Engineer: The target is an endonuclease from Prokaryotic dsDNA virus sp.

Target sequence: MGKKSRDKGATFERWLVNEMKDNLGENLLEQPSRNLSQYQQKGQSDIIIPGFAFEAKAYAKGYTHKKDWWVQACEQAGDLEPVLVYKYDYQEPRAVISLSLVSSEYQGTGMTCAISLPTLWYIVREKLAERG

Starting minibinder: MEEKLTKEEIEEYKEEVKRTALKELKSFAKEENIDVSEETLKKIADEVVDELFEKHMSDKLTKKEQLLVIDLPEAIVKVPEFLRWVLKKYLQ

Predicted structure:
Amino acid sequence: MGKKSRDKGATFERWLVNEMKDNLGENLLEQPSRNLSQYQQKGQSDIIIPGFAFEAKAYAKGYTHKKDWWVQACEQAGDLEPVLVYKYDYQEPRAVISLSLVSSEYQGTGMTCAISLPTLWYIVREKLAERG
Amino acid sequence: MEEKLTKEEIEEYKEEVKRTALKELKSFAKEENIDVSEETLKKIADEVVDELFEKHMSDKLTKKEQLLVIDLPEAIVKVPEFLRWVLKKYLQ
């Protein structure tokens, strides 16, 4: 039971990284240096691009994301913008983002929404262009 | 130019999102026992969706990008926390 869930999560993470390469470009993905100090910082996201940290969740059954998943994504993102990507079997993957990414008027509200991945990539590209 | 949505097509999508927003607001208000008329909810839905489209829709976008921008207001108007925030904003 636990092995299948961990394998499903790892497979989804690799899939997500490939999607990010296809949609955002390979040169945007950052990997922390693989040393002991970074492994000791367990709980930080391993899927990072400039400005964003991604958390991926894959499970067999469900419909909506859990609030604990968003809390975890926020904690692991630190100062980066958190993005939670989740997938249930036989459903399209979805992403949870803060509404502050949509408009500054939502800053400080803590509101989030679940969107499709194509919409997520559009938003991320726009935000990355603003940084460049 | 054949690869962009016309203004008429954008208005059709916007009206569809407004109908969705009104449905969601009515359901939310009923579930939360919020005393508000359907006329007021319609005004709120129209104004909120108009603002979301005005902020994000542009004829400088490709058709694919325009369709993605329509999906964003559609997703937002279904969020219960957003519906509560909107009602607080417009009923104060």
């Amino acid at each position: 039971m636990g092995k299948k869930s961990r394998d499903k999560g790892a497979t989804f993470e690799r899939w997500l990284v490939n999607e990010m390469k296809d949609n955002l470009g390979e040169n945007l993905l950052e990997q922390p240096s693989r040393n002991l100090s970074q492994y000791q910082q367990k709980g930080q996201s391993d899927i990072i691009i400039p400005g964003f940290a991604f958390e991926a969740k894959a499970y067999a059954k469900g419909y909506t994301h859990k609030k604990d998943w968003w809390v975890q994504a926020c904690e692991q993102a630190g100062d980066l913008e958190p993005v939670l990507v989740y997938k249930y079997d036989y459903q399209e993957p979805r992403a949870v983002i803060s509404l502050s990414l949509v408009s500054s008027e939502y800053q400080g509200t803590g509101m989030t929404c679940a969107i499709s991945l194509p919409t997520l990539w559009y938003i991320v590209r726009e935000k990355l262009a603003e940084r460049g | 130019m054949e690869e962009k949505l016309t203004k008429e097509e954008i208005e059709e999508y916007k009206e569809e999102v407004k109908r969705t927003a009104l449905k969601e607001l009515k359901s939310f208000a009923k579930e939360e026992n919020i005393d508000v008329s359907e006329e007021t909810l319609k005004k709120i839905a129209d104004e909120v969706v108009d603002e979301l489209f005005e902020k994000h829709m542009s004829d400088k976008l490709t058709k694919k990008e325009q369709l993605l921008v329509i999906d964003l207001p559609e997703a937002i108007v279904k969020v219960p926390e957003f519906l509560r925030w909107v009602l607080k904003k417009y009923l104060q």

Analyst: All structures and binding effects here are model predictions, not experimental findings.

Engineer: Is the binder with K43N and E65Q predicted to be better?

Analyst: No, predicted comparable, so the starting design remains the current lead. Position 43 in helix 2 has no steady target contact either way. In helix 3, Q65 packs against target Y122 as E65 does, suggesting this contact does not need a charge.

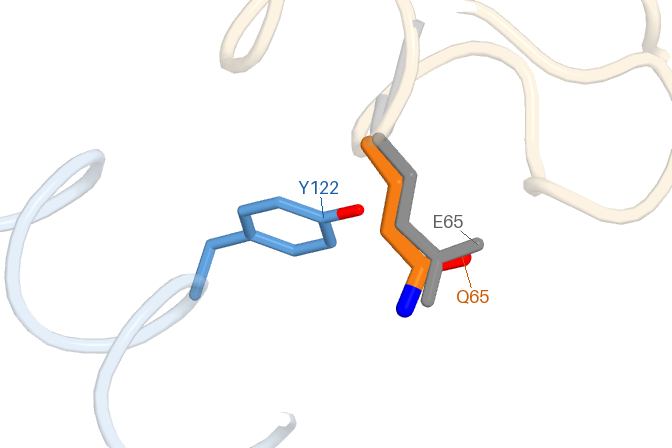
E65Q beside target Y122, with the old side chain gray, the new one orange and target residues blue. Only one of the repeated predictions is pictured each time, with dashes for its possible hydrogen bonds; the text goes by what most predictions agree on, which may be fewer bonds.

Engineer: Does K23E with E38D beat the current lead?

Analyst: No, they are on par in the predictions, and neither substitution is kept. These positions, in helices 1 and 2, make no steady target contact before or after, which probably explains why even a charge reversal passes.

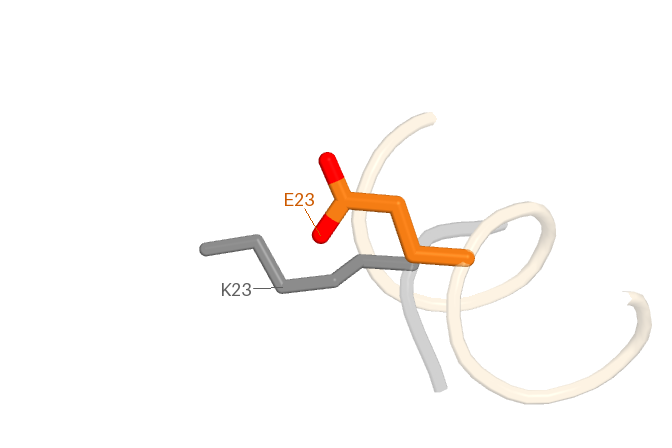
K23E, with no target residue close enough to draw.

Engineer: Does it bind better with Q66A, E81D and F82H?

Analyst: Yes, far better by prediction, and this becomes the current lead. In helix 4, F82 lies against target L99, Y106 and M111. H82 gives up L99 but keeps the other two and hydrogen-bonds to Y106. D81 settles against M111, which E81 only grazes, while position 66 has no steady contact. A ring that also offers a polar bond plausibly suits the tyrosine, though the three substitutions share the credit.

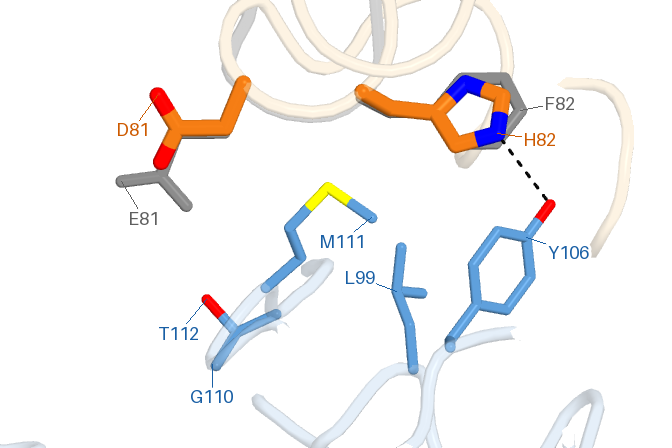
F82H and E81D near target L99, Y106 and M111.

Engineer: With L52F and L61A, is binding increased, decreased or unchanged?

Analyst: Predicted to decrease, so both are dropped. In helix 2, L52 brushes target Y106, whereas F52 packs against target V102. The loop substitution L61A removes a faint contact with target Y122, and binder K55 loses its hydrogen bond to target S103. The bulkier ring may shift helix 2.

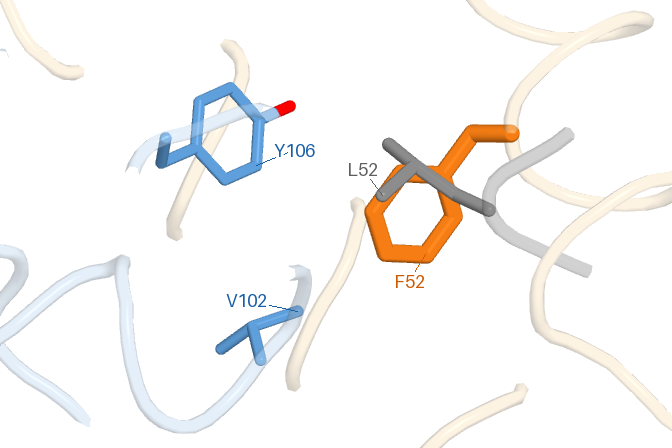
L52F near target V102 and Y106.

Engineer: How would you characterise K55P, E65D and A75E?

Analyst: Predicted binding is greatly impaired, with no reliable bound arrangement. In the current lead, K55 bonds to target S103 and E105, E65 has no steady contact, and A75 just reaches target A114 and I115. Proline cannot make lysine's bonds and may distort helix 2, while E75 would bring charge to a nonpolar spot.

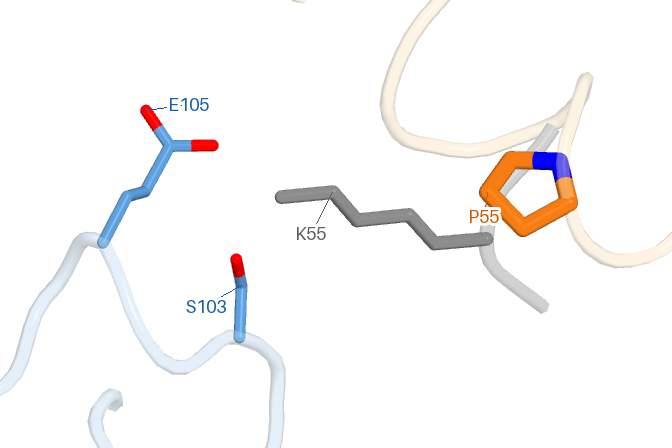
K55P overlaid on the earlier design's pose, with target S103 and E105.

Engineer: Is the V17A, E51K, H82F variant the better binder?

Analyst: No, predicted far worse, and its placement is uncertain. V17 has no steady target contact. E51K should relieve repulsion from target E105, but F82 cannot make histidine's hydrogen bond to target Y106. That loss may contribute, although the starting design docks with F82, so the other substitutions may matter too.

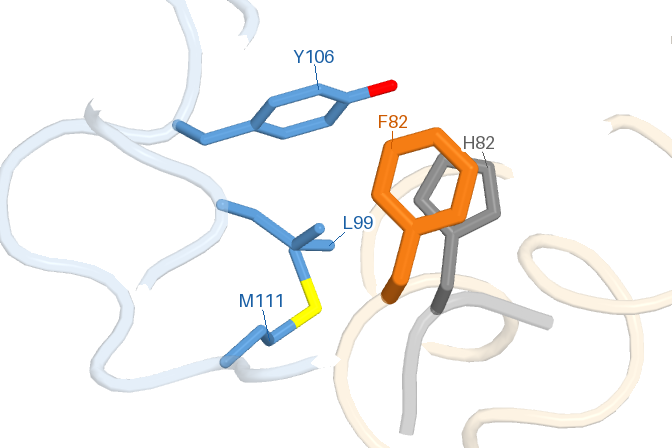
H82F overlaid on the earlier design's pose, with target L99, Y106 and M111.

Engineer: Would E65Q, V79T and W85Y improve on the current lead?

Analyst: No, the model makes it a much poorer binder. W85 in helix 4 spans target E105, Y106, T109 and M111, while the smaller Y85 keeps only Y106 and M111. In the preceding loop, V79 rests on target C113, but the more polar T79 merely skims it and T112. Q65 grazes target Y122. Lost packing is the likely cost.

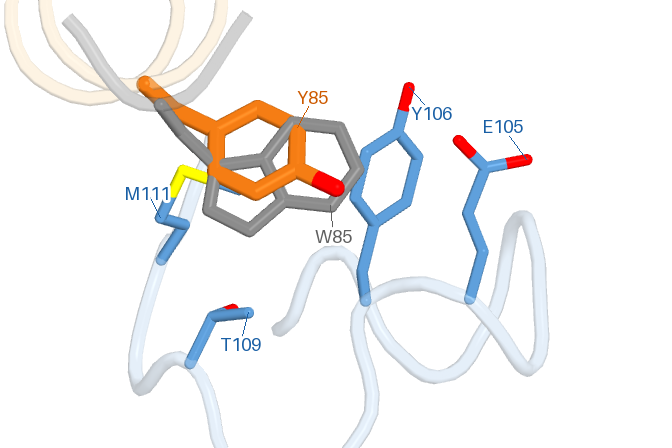
W85Y with target E105, Y106, T109 and M111.

Engineer: Does binding improve with L52F, D71H and I76L?

Analyst: No, it is predicted to be far worse, with no dependable complex. In the current lead, I76 of helix 3 sits against target L99 and V102, D71 brushes target S116 and T119, and L52 brushes target Y106. Leucine branches differently and the two rings add bulk, so a shape mismatch is plausible.

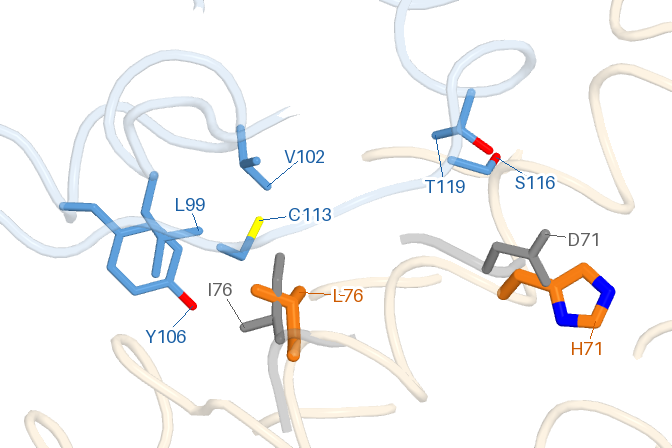
I76L and D71H overlaid on the earlier design's pose, near target L99, V102, S116 and T119.

Engineer: How do you classify the effect of V69L and L72R?

Analyst: As a large predicted decrease, without a trustworthy pose. On helix 3, V69 meets target Y122 and L72 meets target I123. Arginine would push a long, charged side chain into that hydrophobic contact, making it the likelier culprit.

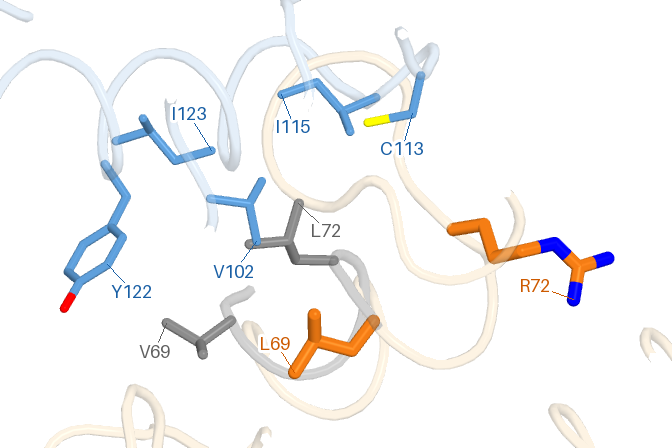
L72R and V69L overlaid on the earlier design's pose, near target V102, Y122 and I123.

Engineer: What is the outcome of L52Y, L61M and V69E?

Analyst: Severely impaired binding is expected, and the model cannot place the binder confidently. L52 and L61 only graze the target, whereas V69 packs against target Y122. A carboxylate is probably a poor replacement against that ring, though the larger Y52 could also interfere.

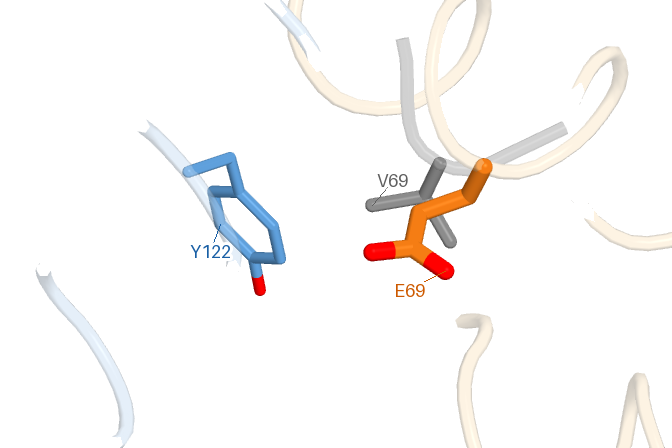
V69E overlaid on the earlier design's pose, with target Y122.

Engineer: Is the D71T, L72A, H82I variant predicted to be better?

Analyst: No, far worse, with no convincing pose. D71's contacts are marginal, but alanine is probably too short to replace L72 against target I123. Isoleucine also lacks H82's ring and its hydrogen bond to target Y106, so two patches may suffer together.

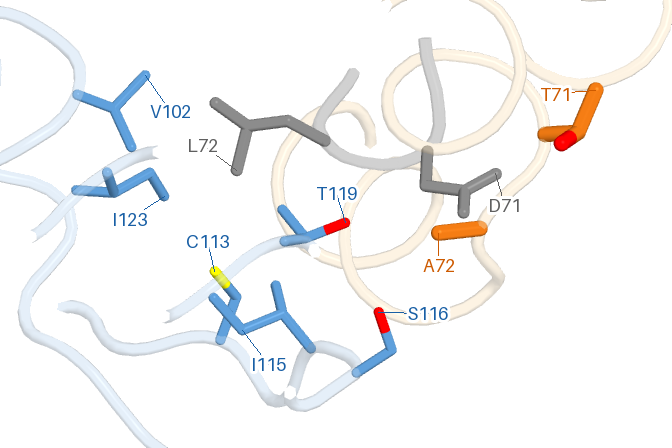
L72A and D71T overlaid on the earlier design's pose, near target S116, T119 and I123.

Engineer: Do K55R, I76T and K89R outdo the current lead?

Analyst: No, predicted binding is much poorer and the docking uncertain. The arginines preserve positive charge at positions near target E105. T76 is smaller and more polar than I76, so I suspect it suits target L99 and V102 badly.

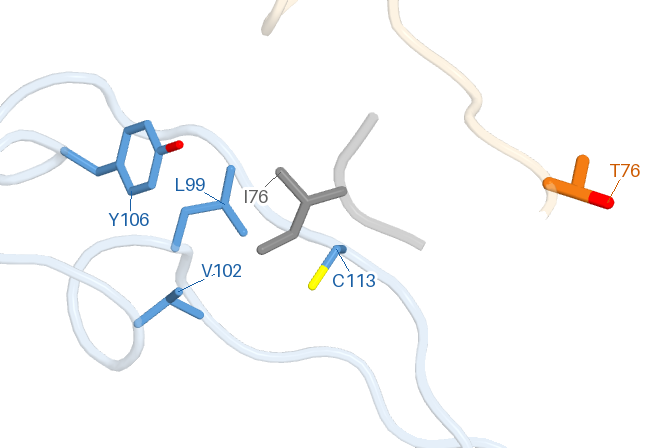
I76T overlaid on the earlier design's pose, near target L99 and V102.

Engineer: Does it bind better with L68D, L72V and V79Y?

Analyst: No, far worse by prediction, with no reliable arrangement. L68 in helix 3 lies against target P118 and makes a backbone hydrogen bond with target T119. Aspartate replaces its nonpolar surface with charge, V72 has less reach toward target I123, and Y79 may crowd target C113. Any could contribute.

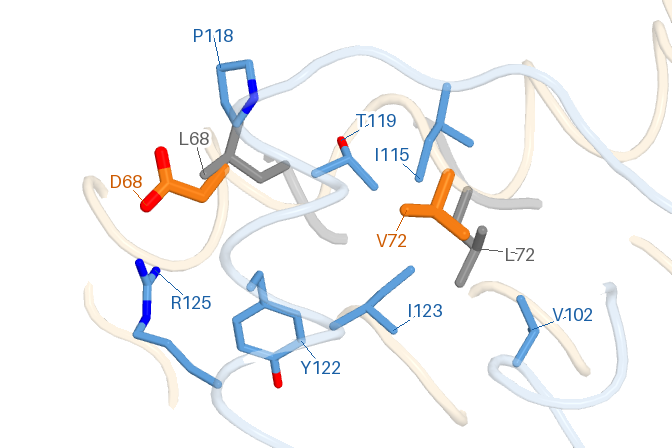
L68D and L72V near target P118, T119 and I123.

Engineer: Do E51D, L52F and A75K increase or decrease binding?

Analyst: Predicted binding decreases sharply, and no pose is dependable. D51 retains the negative charge at a position near target E105, and F52 adds bulk. Lysine may not fit where A75 lightly meets target A114 and I115. Either charge at 75 accompanies a loss, though neither appears alone.

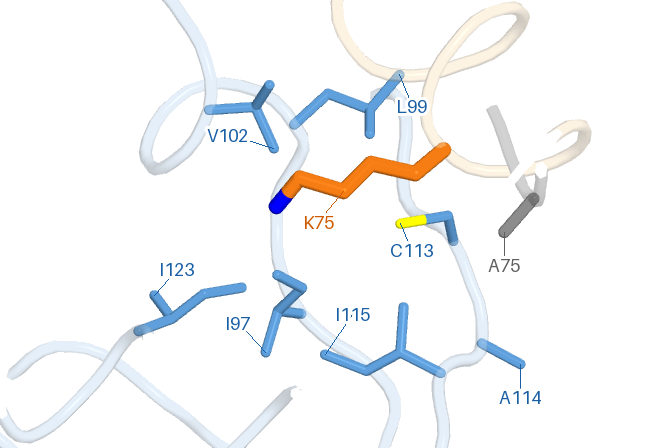
A75K overlaid on the earlier design's pose, near target A114 and I115.

Engineer: How would you characterise E65D with P73T?

Analyst: Predicted binding improves, making this the current lead. D65 packs against target Y122, where E65 has no steady contact, and binder H82 gains target L99. Position 73 makes no steady contact, but removing proline may let helix 3 settle differently. Meanwhile, binder K55 loses its bonds to target S103 and E105, and binder L68 its backbone bond with target T119, so these appear dispensable.

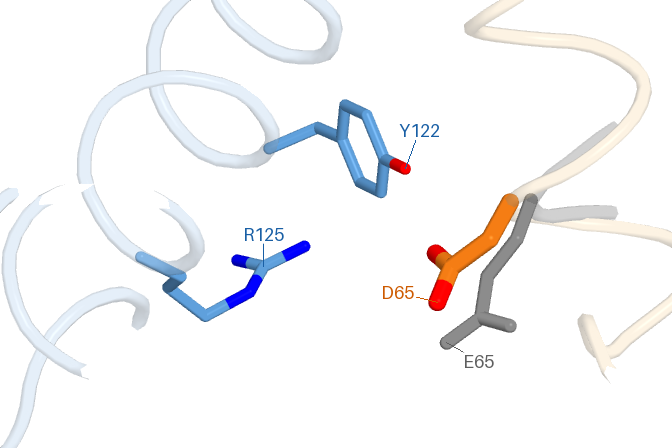
E65D near target Y122 and R125.

Engineer: Is the L68Q, V69I, D81N variant better?

Analyst: No, predicted comparable, so none carries forward. Q68 retains L68's packing with target P118 and Y122 and adds hydrogen bonds to target T119. I69 still meets Y122, N81 still meets target M111, and binder D65 gains a salt bridge to target R125. The extra polar bonds may only repay the cost of shedding water.

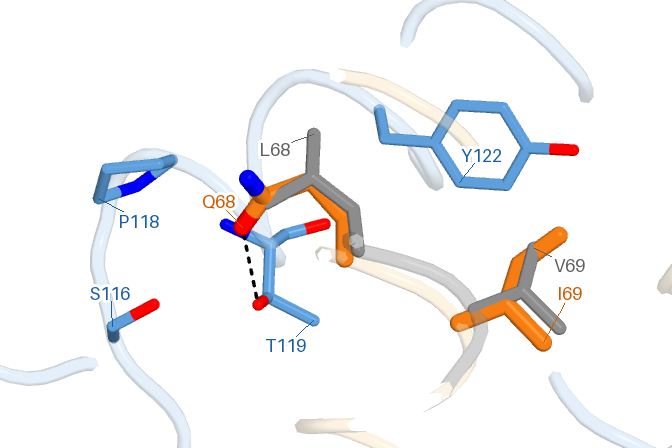
L68Q and V69I near target P118, T119 and Y122.

Engineer: Does L52F with L72V beat the current lead?

Analyst: No, it is predicted to be much poorer. V72 keeps target V102 and T119 but loses L72's contact with target I123. F52 presses on V102, which L52 only brushes, and binder H56 loses its packing there. Binder K55 regains its salt bridge with target E105, apparently too little compensation.

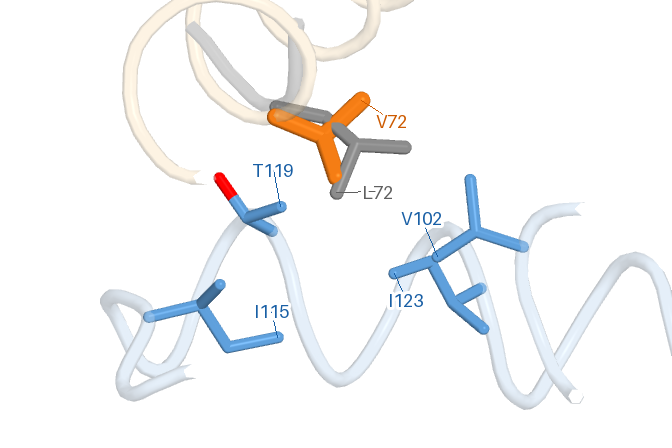
L72V near target V102, T119 and I123.

Engineer: Which design is best overall?

Analyst: The one carrying E65D, Q66A, P73T, E81D and F82H. It is predicted to bind far better than the start, with a confidently modelled interface.

Final sequence: MEEKLTKEEIEEYKEEVKRTALKELKSFAKEENIDVSEETLKKIADEVVDELFEKHMSDKLTKKDALLVIDLTEAIVKVPDHLRWVLKKYLQ

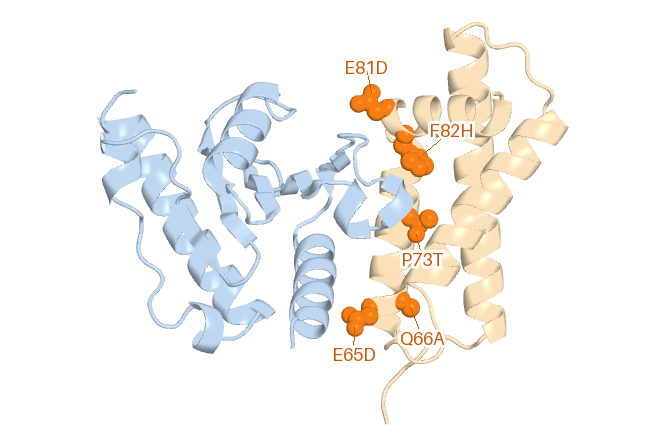
The final complex, target pale blue and binder pale orange, with side chains that differ from the start as orange spheres.

Engineer: What does this target want from a binder?

Analyst: The predictions favor a well-fitted hydrophobic face: binder L72 reaching target I123, I76 against target L99 and V102, and V79 on target C113. Around target P118 and Y122, they accept leucine or glutamine at binder 68, valine or isoleucine at 69, and aspartate at 65. Near target Y106 and M111, they favor binder H82's hydrogen-bonding ring and W85's broad surface, alongside D81. Binder H56 bonds to target V102's backbone, and binder K89 pairs with target E105.

They disfavor aromatics at binder 52, charge at 69, 72 or 75, shorter side chains at 72, and threonine at 76 or 79. Every step combines substitutions, so these individual preferences remain inferences.